# A helical minibinder against a CREG-like beta-barrel protein

The surface covered by this binder combines helices, strands and loops. It offers aromatic rings and a methionine, with charged and polar side chains among and around them. It belongs to the target, a CREG-like beta-barrel domain-containing protein from a Candidatus Rokubacteria bacterium.

Target sequence: MSPPPAAPQPSYAERARKLVQLAPAGMLSTVSRRHAGHPFGSVMPYALDEQGTPLFLISAMAVHTQNLEADPRASLLVTPPDWSDNPLAGERVTLMGRAARVADDRQSVARAAYLDRHPEASQWADFGDFGFWWLEVADIYYVGGFGSMGWVTPAEYATARP

Starting binder, 91 residues: SRLAEAQNRFLTRLNKEYKAAGGEDKAELLDLVEEFAELRMIAFGLMFAGGSKKDLKETLKQQKDVVKRAKEIVGDSYPEFKELEDVIKEY

The two are predicted to dock like this:
Amino acid sequence: MSPPPAAPQPSYAERARKLVQLAPAGMLSTVSRRHAGHPFGSVMPYALDEQGTPLFLISAMAVHTQNLEADPRASLLVTPPDWSDNPLAGERVTLMGRAARVADDRQSVARAAYLDRHPEASQWADFGDFGFWWLEVADIYYVGGFGSMGWVTPAEYATARP
Amino acid sequence: SRLAEAQNRFLTRLNKEYKAAGGEDKAELLDLVEEFAELRMIAFGLMFAGGSKKDLKETLKQQKDVVKRAKEIVGDSYPEFKELEDVIKEY
Repeated sequence: MSPPPAAPQPSYAERARKLVQLAPAGMLSTVSRRHAGHPFGSVMPYALDEQGTPLFLISAMAVHTQNLEADPRASLLVTPPDWSDNPLAGERVTLMGRAARVADDRQSVARAAYLDRHPEASQWADFGDFGFWWLEVADIYYVGGFGSMGWVTPAEYATARP
Repeated sequence: SRLAEAQNRFLTRLNKEYKAAGGEDKAELLDLVEEFAELRMIAFGLMFAGGSKKDLKETLKQQKDVVKRAKEIVGDSYPEFKELEDVIKEY
């Protein structure tokens, strides 16, 4: 049961946006090309656009990039930076969607957004095998604690403020 | 960074050799490409986002092992292989 309407609380969409804004990296799941159909996990630093869309900077030679080129379906699991203290009780969000390469006319905007969040990546962002990819979000599942969980639509997620 | 550039040039050469190879060599080279791509990202994290010199030295030792294994497959004639080995010696 949701909290009473008279006591305003952030929506699950707002909580999801705040968590995604807070965390510097998540766990990306891709569909394995080498072991067909199996999920493959990667530690994935990400940046965000203004709608909370995750942005990746990944090498064409990495396993997860080869997976995405064969099957664009992916999910990003995000936890708080201190999640390991009590992982079962911690807040988390799963963003599910399809990964796509950033369009040529959006490259400089993507680069600026990524380096604003991860300035160290200026040391490798321009190497020829690296490229920018969006996770185009199709669905979201948020878990905030005991009894506080639910699905969030992409529209609710995109319009919520962190 | 000279180290990051040497790592990049090595991986680029290794990938070219993988694409040109056939048979069992091609599978072995792909494994090395994927392994080095991972070791490069670990090294970038330690070099540019903060990390211990001990962990970086260990990661670079593992990169040097990939160079050795690559030479066993494609020979020792590539300047990118020597370049990375030489830069790693500075660490």

Every structure and binding outcome here is a computer prediction, not a measurement. The binder meets the target through helices 1 and 2. All mutations are in the binder, and each mutant is built from, and compared with, the best design so far, called the working design.

## 1. Tyr18→Glu and Glu34→Gln

Tyr18, in helix 1, has no stable contact with the target. Glu34, in helix 2, lies against target Val63 and forms a salt bridge with target Arg34.

The mutant ranks better and becomes the working design. Gln34 keeps the Val63 contact and trades the salt bridge for a hydrogen bond to target Gln66. A neutral amide, able to donate and accept hydrogen bonds, may suit this spot, though Glu18 could contribute without touching the target.

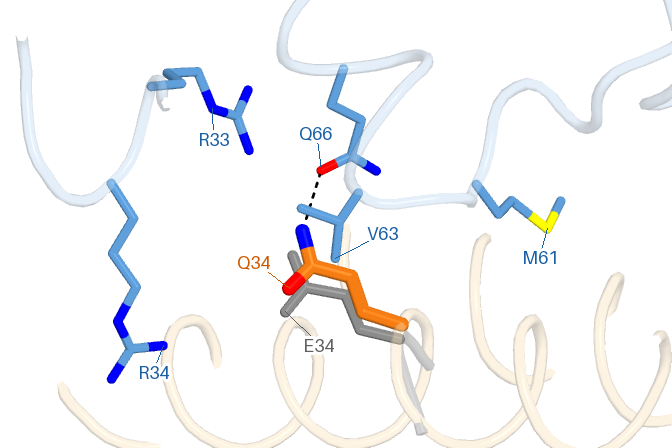
Glu34→Gln near target Arg34, Val63 and Gln66, with the old side chain gray, the new one orange and target residues blue. In every panel, a dashed line is a polar contact in that particular model; the text follows the consensus of the predictions, so the two can differ.

## 2. Leu11→Met and Phe44→Leu

Leu11, in helix 1, touches target Met61. Phe44, in helix 2, sits among the target's Trp124, Phe127 and Phe130.

Predicted binding is weaker. Met11 still meets Met61, but Leu44 reaches only Trp124. Leucine is hydrophobic but lacks a broad, flat ring, which plausibly leaves this aromatic cluster underfilled.

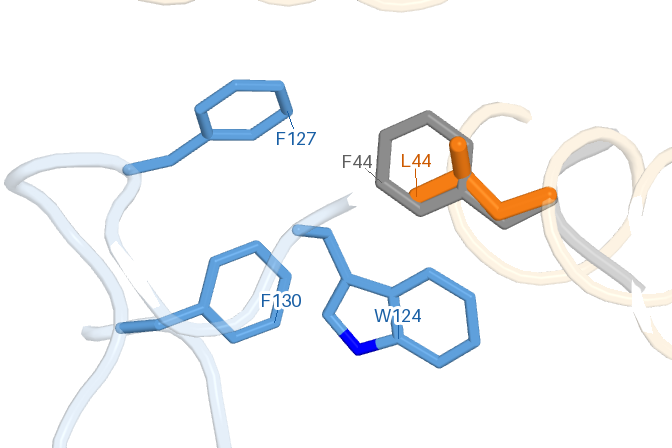
Phe44→Leu with target Trp124, Phe127 and Phe130.

## 3. Asn15→Asp and Phe48→Val

Asn15, in helix 1, rests against target Met61, while Phe48, in helix 2, covers target Gln123 and Trp124.

The predicted loss is large, and the binder shifts. Asp15 stays by Met61, but Val48 now meets target Pro45, His118, Glu120 and Ala121, with a backbone hydrogen bond to His118. Binder Arg40 loses its hydrogen bond to target Ser59, and binder Met41 leaves Trp124. Removing the ring may unseat the helix, although the new charge beside Met61 could also cost something.

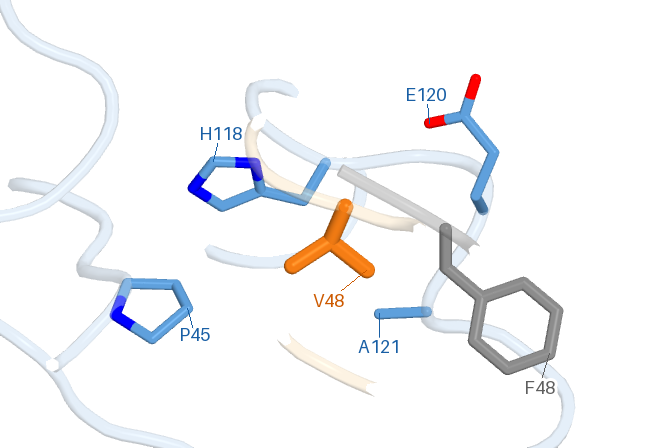
Phe48→Val with target Pro45, His118, Glu120 and Ala121, the old binder overlaid on the new pose.

## 4. Asn15→Gln and Phe44→Tyr

These mutations lengthen the amide beside target Met61 and add a hydroxyl to the ring within the target's aromatic cluster.

By the model, this mutant is less likely to bind. Gln15 maintains its contact, while Tyr44 retains target Trp124 and Phe130 but loses Phe127. The hydroxyl may be awkward to accommodate in such nonpolar surroundings.

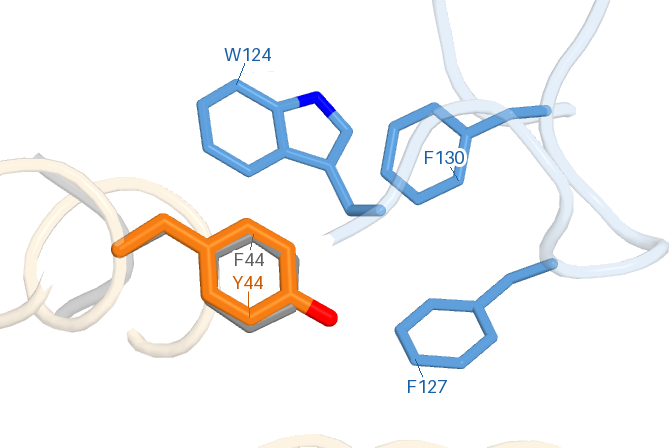
Phe44→Tyr beside target Trp124, Phe127 and Phe130.

## 5. Asp31→Gln and Arg40→Tyr

Both positions lie in helix 2. Asp31 pairs with target Arg34. Arg40 forms a salt bridge with target Asp129, hydrogen-bonds to Ser59 and leans against Phe130.

The mutant ranks far worse, and the model cannot place it reliably, so new contacts cannot be read. Removing the charges behind both salt bridges is a likely cause, but their shares cannot be separated.

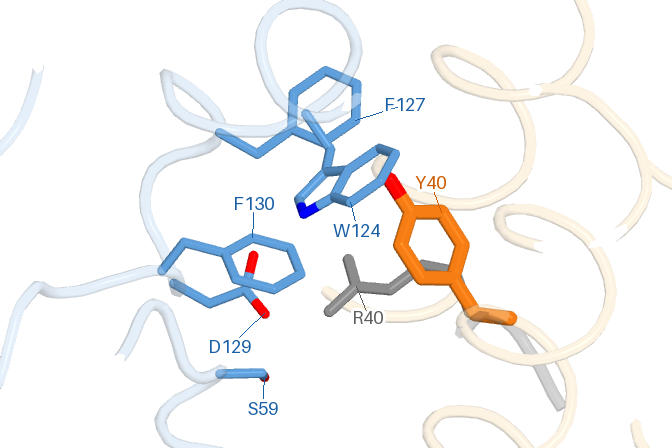
Arg40→Tyr, overlaid on the earlier design's pose, with target Ser59, Asp129 and Phe130.

## 6. Arg40→Ile and Met41→Phe

Arg40 links target Ser59, Asp129 and Phe130. Its neighbor Met41 nestles against target Trp124 and Phe130.

Predicted binding is much weaker. Ile40 only grazes Phe130, and Phe41 contacts target Pro45 instead of the aromatic rings. New contacts elsewhere, including a hydrogen bond from binder Asn8 to Asp129, do not compensate. Isoleucine cannot supply arginine's polar interactions, and a rigid ring may fit poorly where methionine could bend.

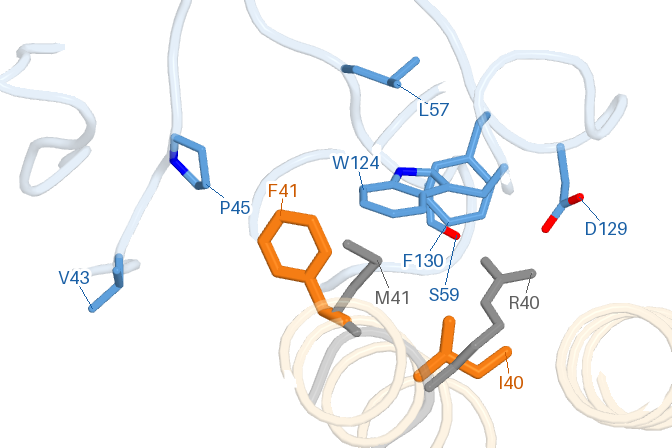
Arg40→Ile and Met41→Phe with target Pro45, Ser59, Trp124, Asp129 and Phe130.

## 7. Asn15→Thr and Arg40→Phe

Here a branched side chain replaces the amide at target Met61, and a ring replaces the arginine bound to target Ser59 and Asp129.

The result is a large predicted loss. Thr15 still touches Met61, and Phe40 meets target Phe127 and Phe130, but the salt bridge and hydrogen bond are gone. Binder Leu11 and Ala37 also leave Met61. Even beside aromatic residues, hydrophobic contact seems a poor substitute for arginine's polar tip.

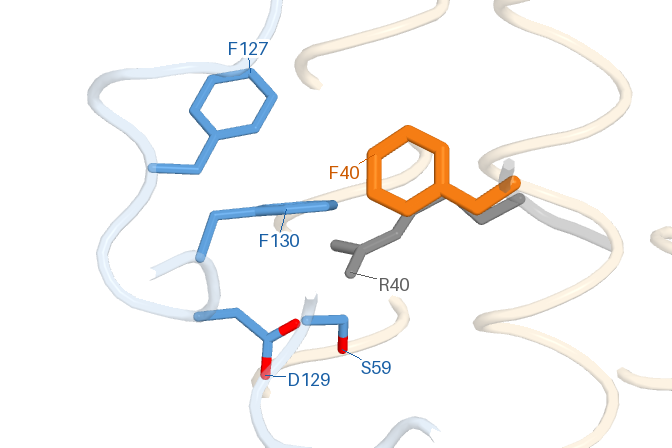
Arg40→Phe with target Ser59, Phe127, Asp129 and Phe130.

## 8. Gln34→Leu and Arg40→Ile

Gln34 touches target Val63 and hydrogen-bonds to Gln66, while Arg40 bonds to target Ser59 and Asp129.

This mutant is far less likely to bind, by the model, which finds no dependable placement for it. Neither new side chain can form hydrogen bonds. Every replacement of Arg40 accompanies a large loss, so Leu34 cannot be judged separately.

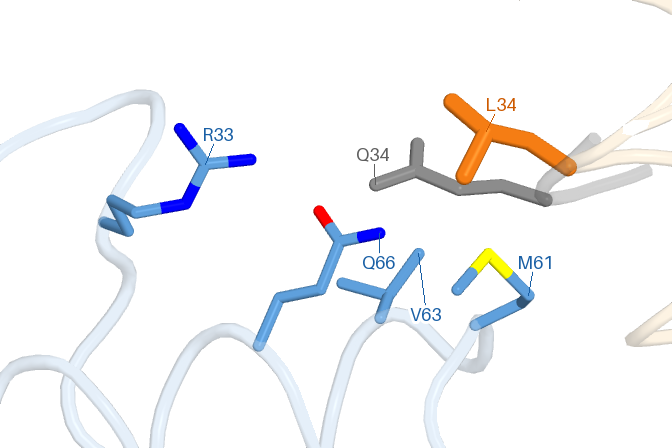
Gln34→Leu with target Arg33, Met61, Val63 and Gln66.

## 9. Glu5→Lys and Phe44→Trp

Glu5, in helix 1, touches target Phe127, which Phe44 also contacts along with Trp124 and Phe130.

The pair is predicted to destabilize the complex. Lys5 makes no lasting contact, whereas Trp44 keeps all of phenylalanine's partners. The larger ring may fit less comfortably, but the contacts alone do not establish the cause.

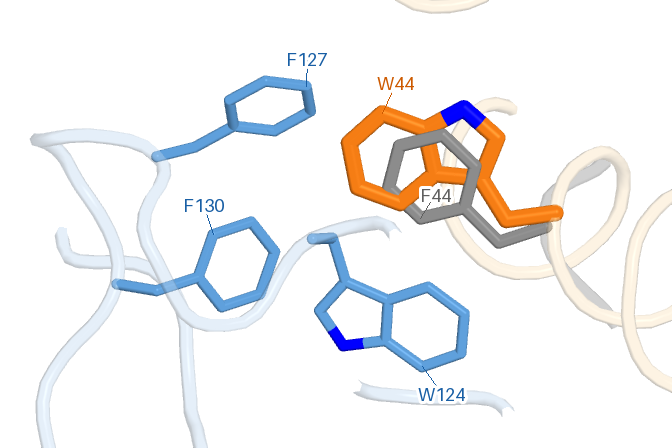
Phe44→Trp among target Trp124, Phe127 and Phe130.

## 10. Asn15→Ile and Ala37→Met

Asn15 and Ala37 approach target Met61 from helices 1 and 2, respectively.

The mutant ranks much worse. Both new side chains touch Met61, and Met37 also reaches target Ser59. However, binder Leu11 loses Met61, Asp31 loses its salt bridge to target Arg34, and Gln34 leaves target Val63. The added bulk probably pries apart a closely fitted region.

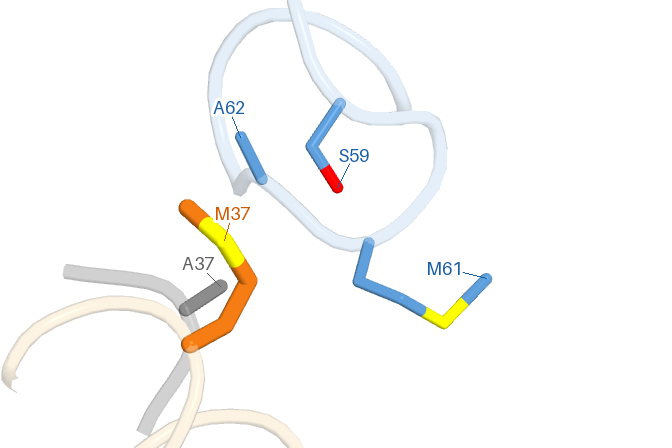
Ala37→Met with target Ser59, Met61 and Ala62.

## 11. Glu5→Lys and Glu72→Lys

Glu5 lies against target Phe127, while Glu72, in helix 3, has no persistent target contact.

Predicted binding is essentially unchanged, and the working design stays. Lys5 merely brushes Phe127, and Lys72 makes no steady contact. Both charge reversals appear tolerated, which points to Trp44 as the likelier cause of the loss in mutant 9.

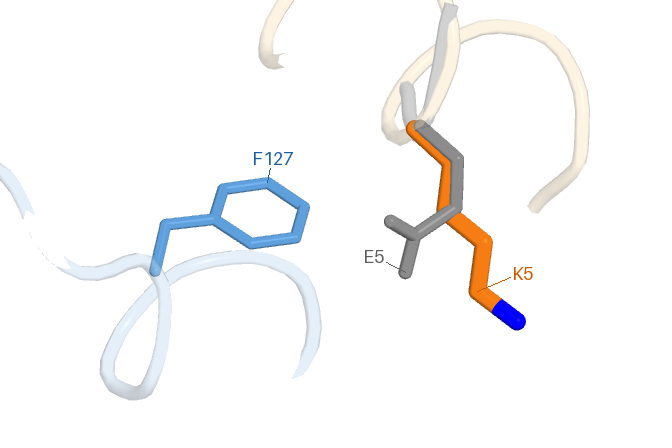
Glu5→Lys beside target Phe127.

## 12. Glu5→Leu and Asn15→Leu

Both mutations make helix 1 more hydrophobic, where Glu5 meets target Phe127 and Asn15 meets target Met61.

A large predicted loss follows. Each leucine keeps the original partner, so the contacts do not explain it. Since position 5 tolerates lysine and every mutant lacking Asn15 ranks worse, suspicion falls on Leu15, though it is never tested alone.

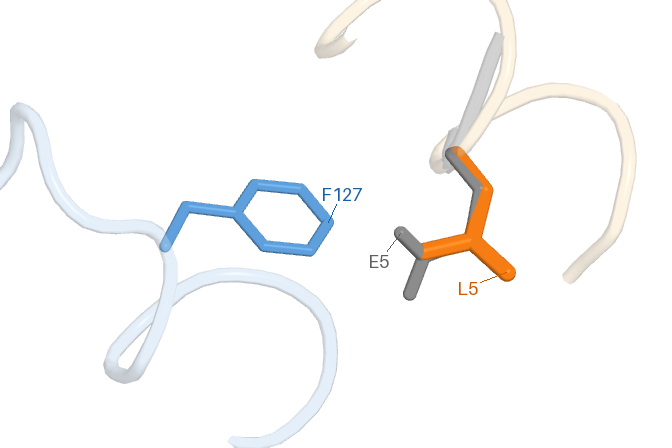
Glu5→Leu beside target Phe127.

## 13. Asn8→Ser and Phe44→Asp

Asn8, in helix 1, touches target Phe127, and Phe44 occupies the aromatic cluster that includes it.

The mutant ranks far worse, with no trustworthy bound structure. Asp44 is the likelier cause: it removes the ring and would bury a negative charge among nonpolar side chains.

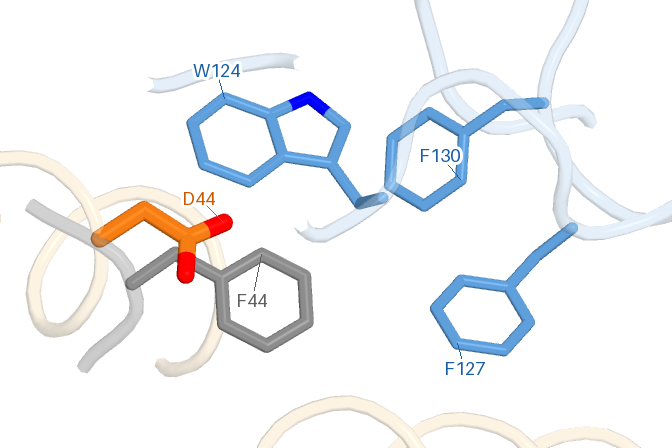
Phe44→Asp with target Trp124, Phe127 and Phe130.

## 14. Gln34→Thr and Phe48→Asn

Gln34 contacts target Val63 and Gln66. Further along helix 2, Phe48 lies over target Gln123 and Trp124.

Predicted binding is far weaker. Thr34 keeps the Gln66 hydrogen bond but loses Val63. Asn48 touches target Glu120 and hydrogen-bonds to Gln123, yet leaves Trp124, while binder Phe44 loses target Phe127 and Phe130. As in mutant 3, the ring at 48 may be needed to seat the neighboring residues.

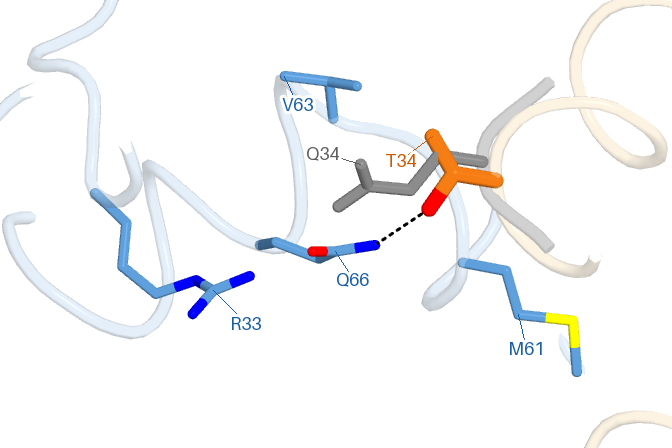
Gln34→Thr with target Arg33, Met61, Val63 and Gln66.

## 15. Asn8→Thr and Ala49→Lys

Asn8 rests against target Phe127, and Ala49, in helix 2, touches target Glu120.

This pair brings a predicted gain, and both mutations enter the working design. Thr8 preserves the Phe127 contact, while Lys49 stays against Glu120 and adds a salt bridge to it. Charge pairing is the most visible explanation, though threonine's methyl group may also suit the Phe127 ring.

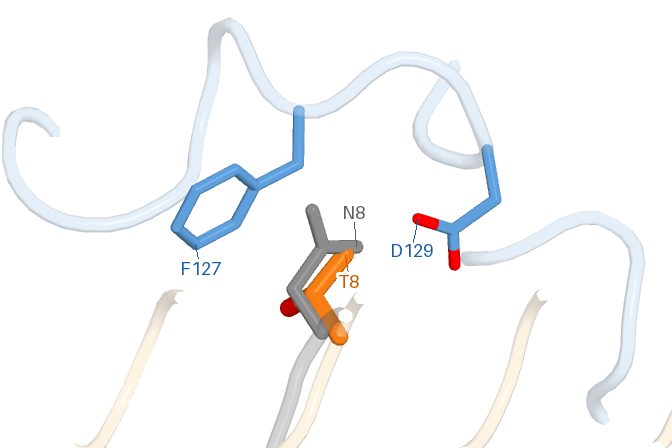
Asn8→Thr with target Phe127 and Asp129.

## 16. Leu11→Ile and Gln34→Trp

Leu11 touches target Met61, while Gln34 contacts target Val63 and hydrogen-bonds to Gln66.

The mutant ranks about the same, so neither mutation is kept. Ile11 retains Met61. Trp34 preserves the Val63 contact and Gln66 hydrogen bond and also reaches target Arg34, but binder Ala37 loses Met61. These changes may offset each other.

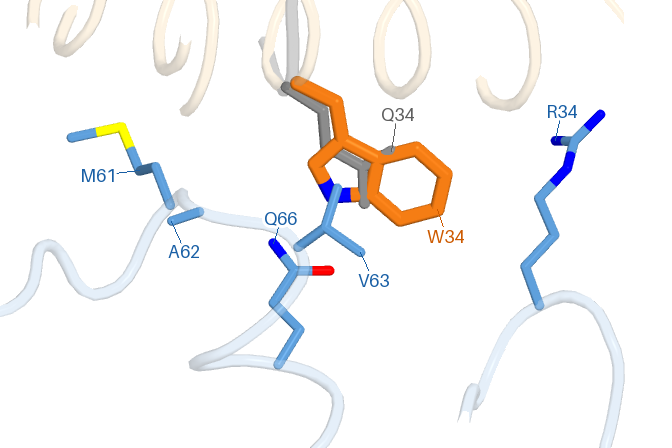
Gln34→Trp with target Arg34, Met61, Val63 and Gln66.

## What this target wants from a binder

The best design is mutant 15, carrying Asn8→Thr, Tyr18→Glu, Glu34→Gln and Ala49→Lys. It ranks far better than the start, and its interface is predicted with confidence.

Final binder: SRLAEAQTRFLTRLNKEEKAAGGEDKAELLDLVQEFAELRMIAFGLMFKGGSKKDLKETLKQQKDVVKRAKEIVGDSYPEFKELEDVIKEY

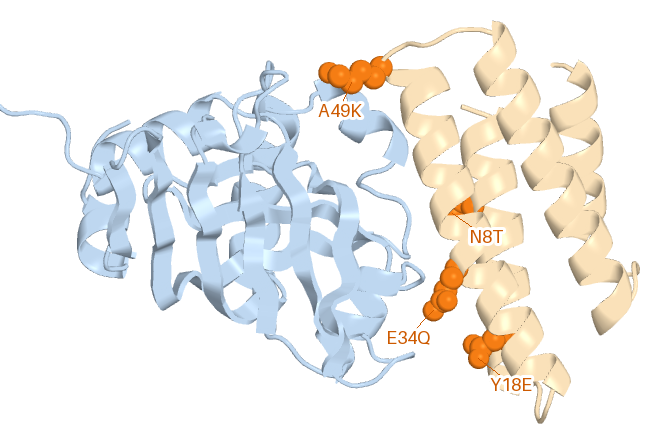
The final complex, with the target pale blue, the binder pale orange and side chains that differ from the start as orange spheres.

Because mutations come in pairs, individual preferences remain inferences. The predictions favor a helix 2 that presents Arg40 to target Ser59 and Asp129, and Met41, Phe44 and Phe48 to the aromatic surface around target Trp124. Phenylalanine fares better at 44 than any smaller, larger or more polar replacement tried.

Around target Met61, they favor a small Ala37, Asn15, and leucine or isoleucine at 11, with Thr8 nearby in helix 1 against target Phe127. Position 34 does best with glutamine or tryptophan, which both touch target Val63 and hydrogen-bond to Gln66. Binder Asp31 and Lys49 supply complementary charges for target Arg34 and Glu120.

The predictions argue against replacing Arg40 with an uncharged side chain, removing the rings at 44 or 48, and crowding target Met61 with extra hydrophobic bulk.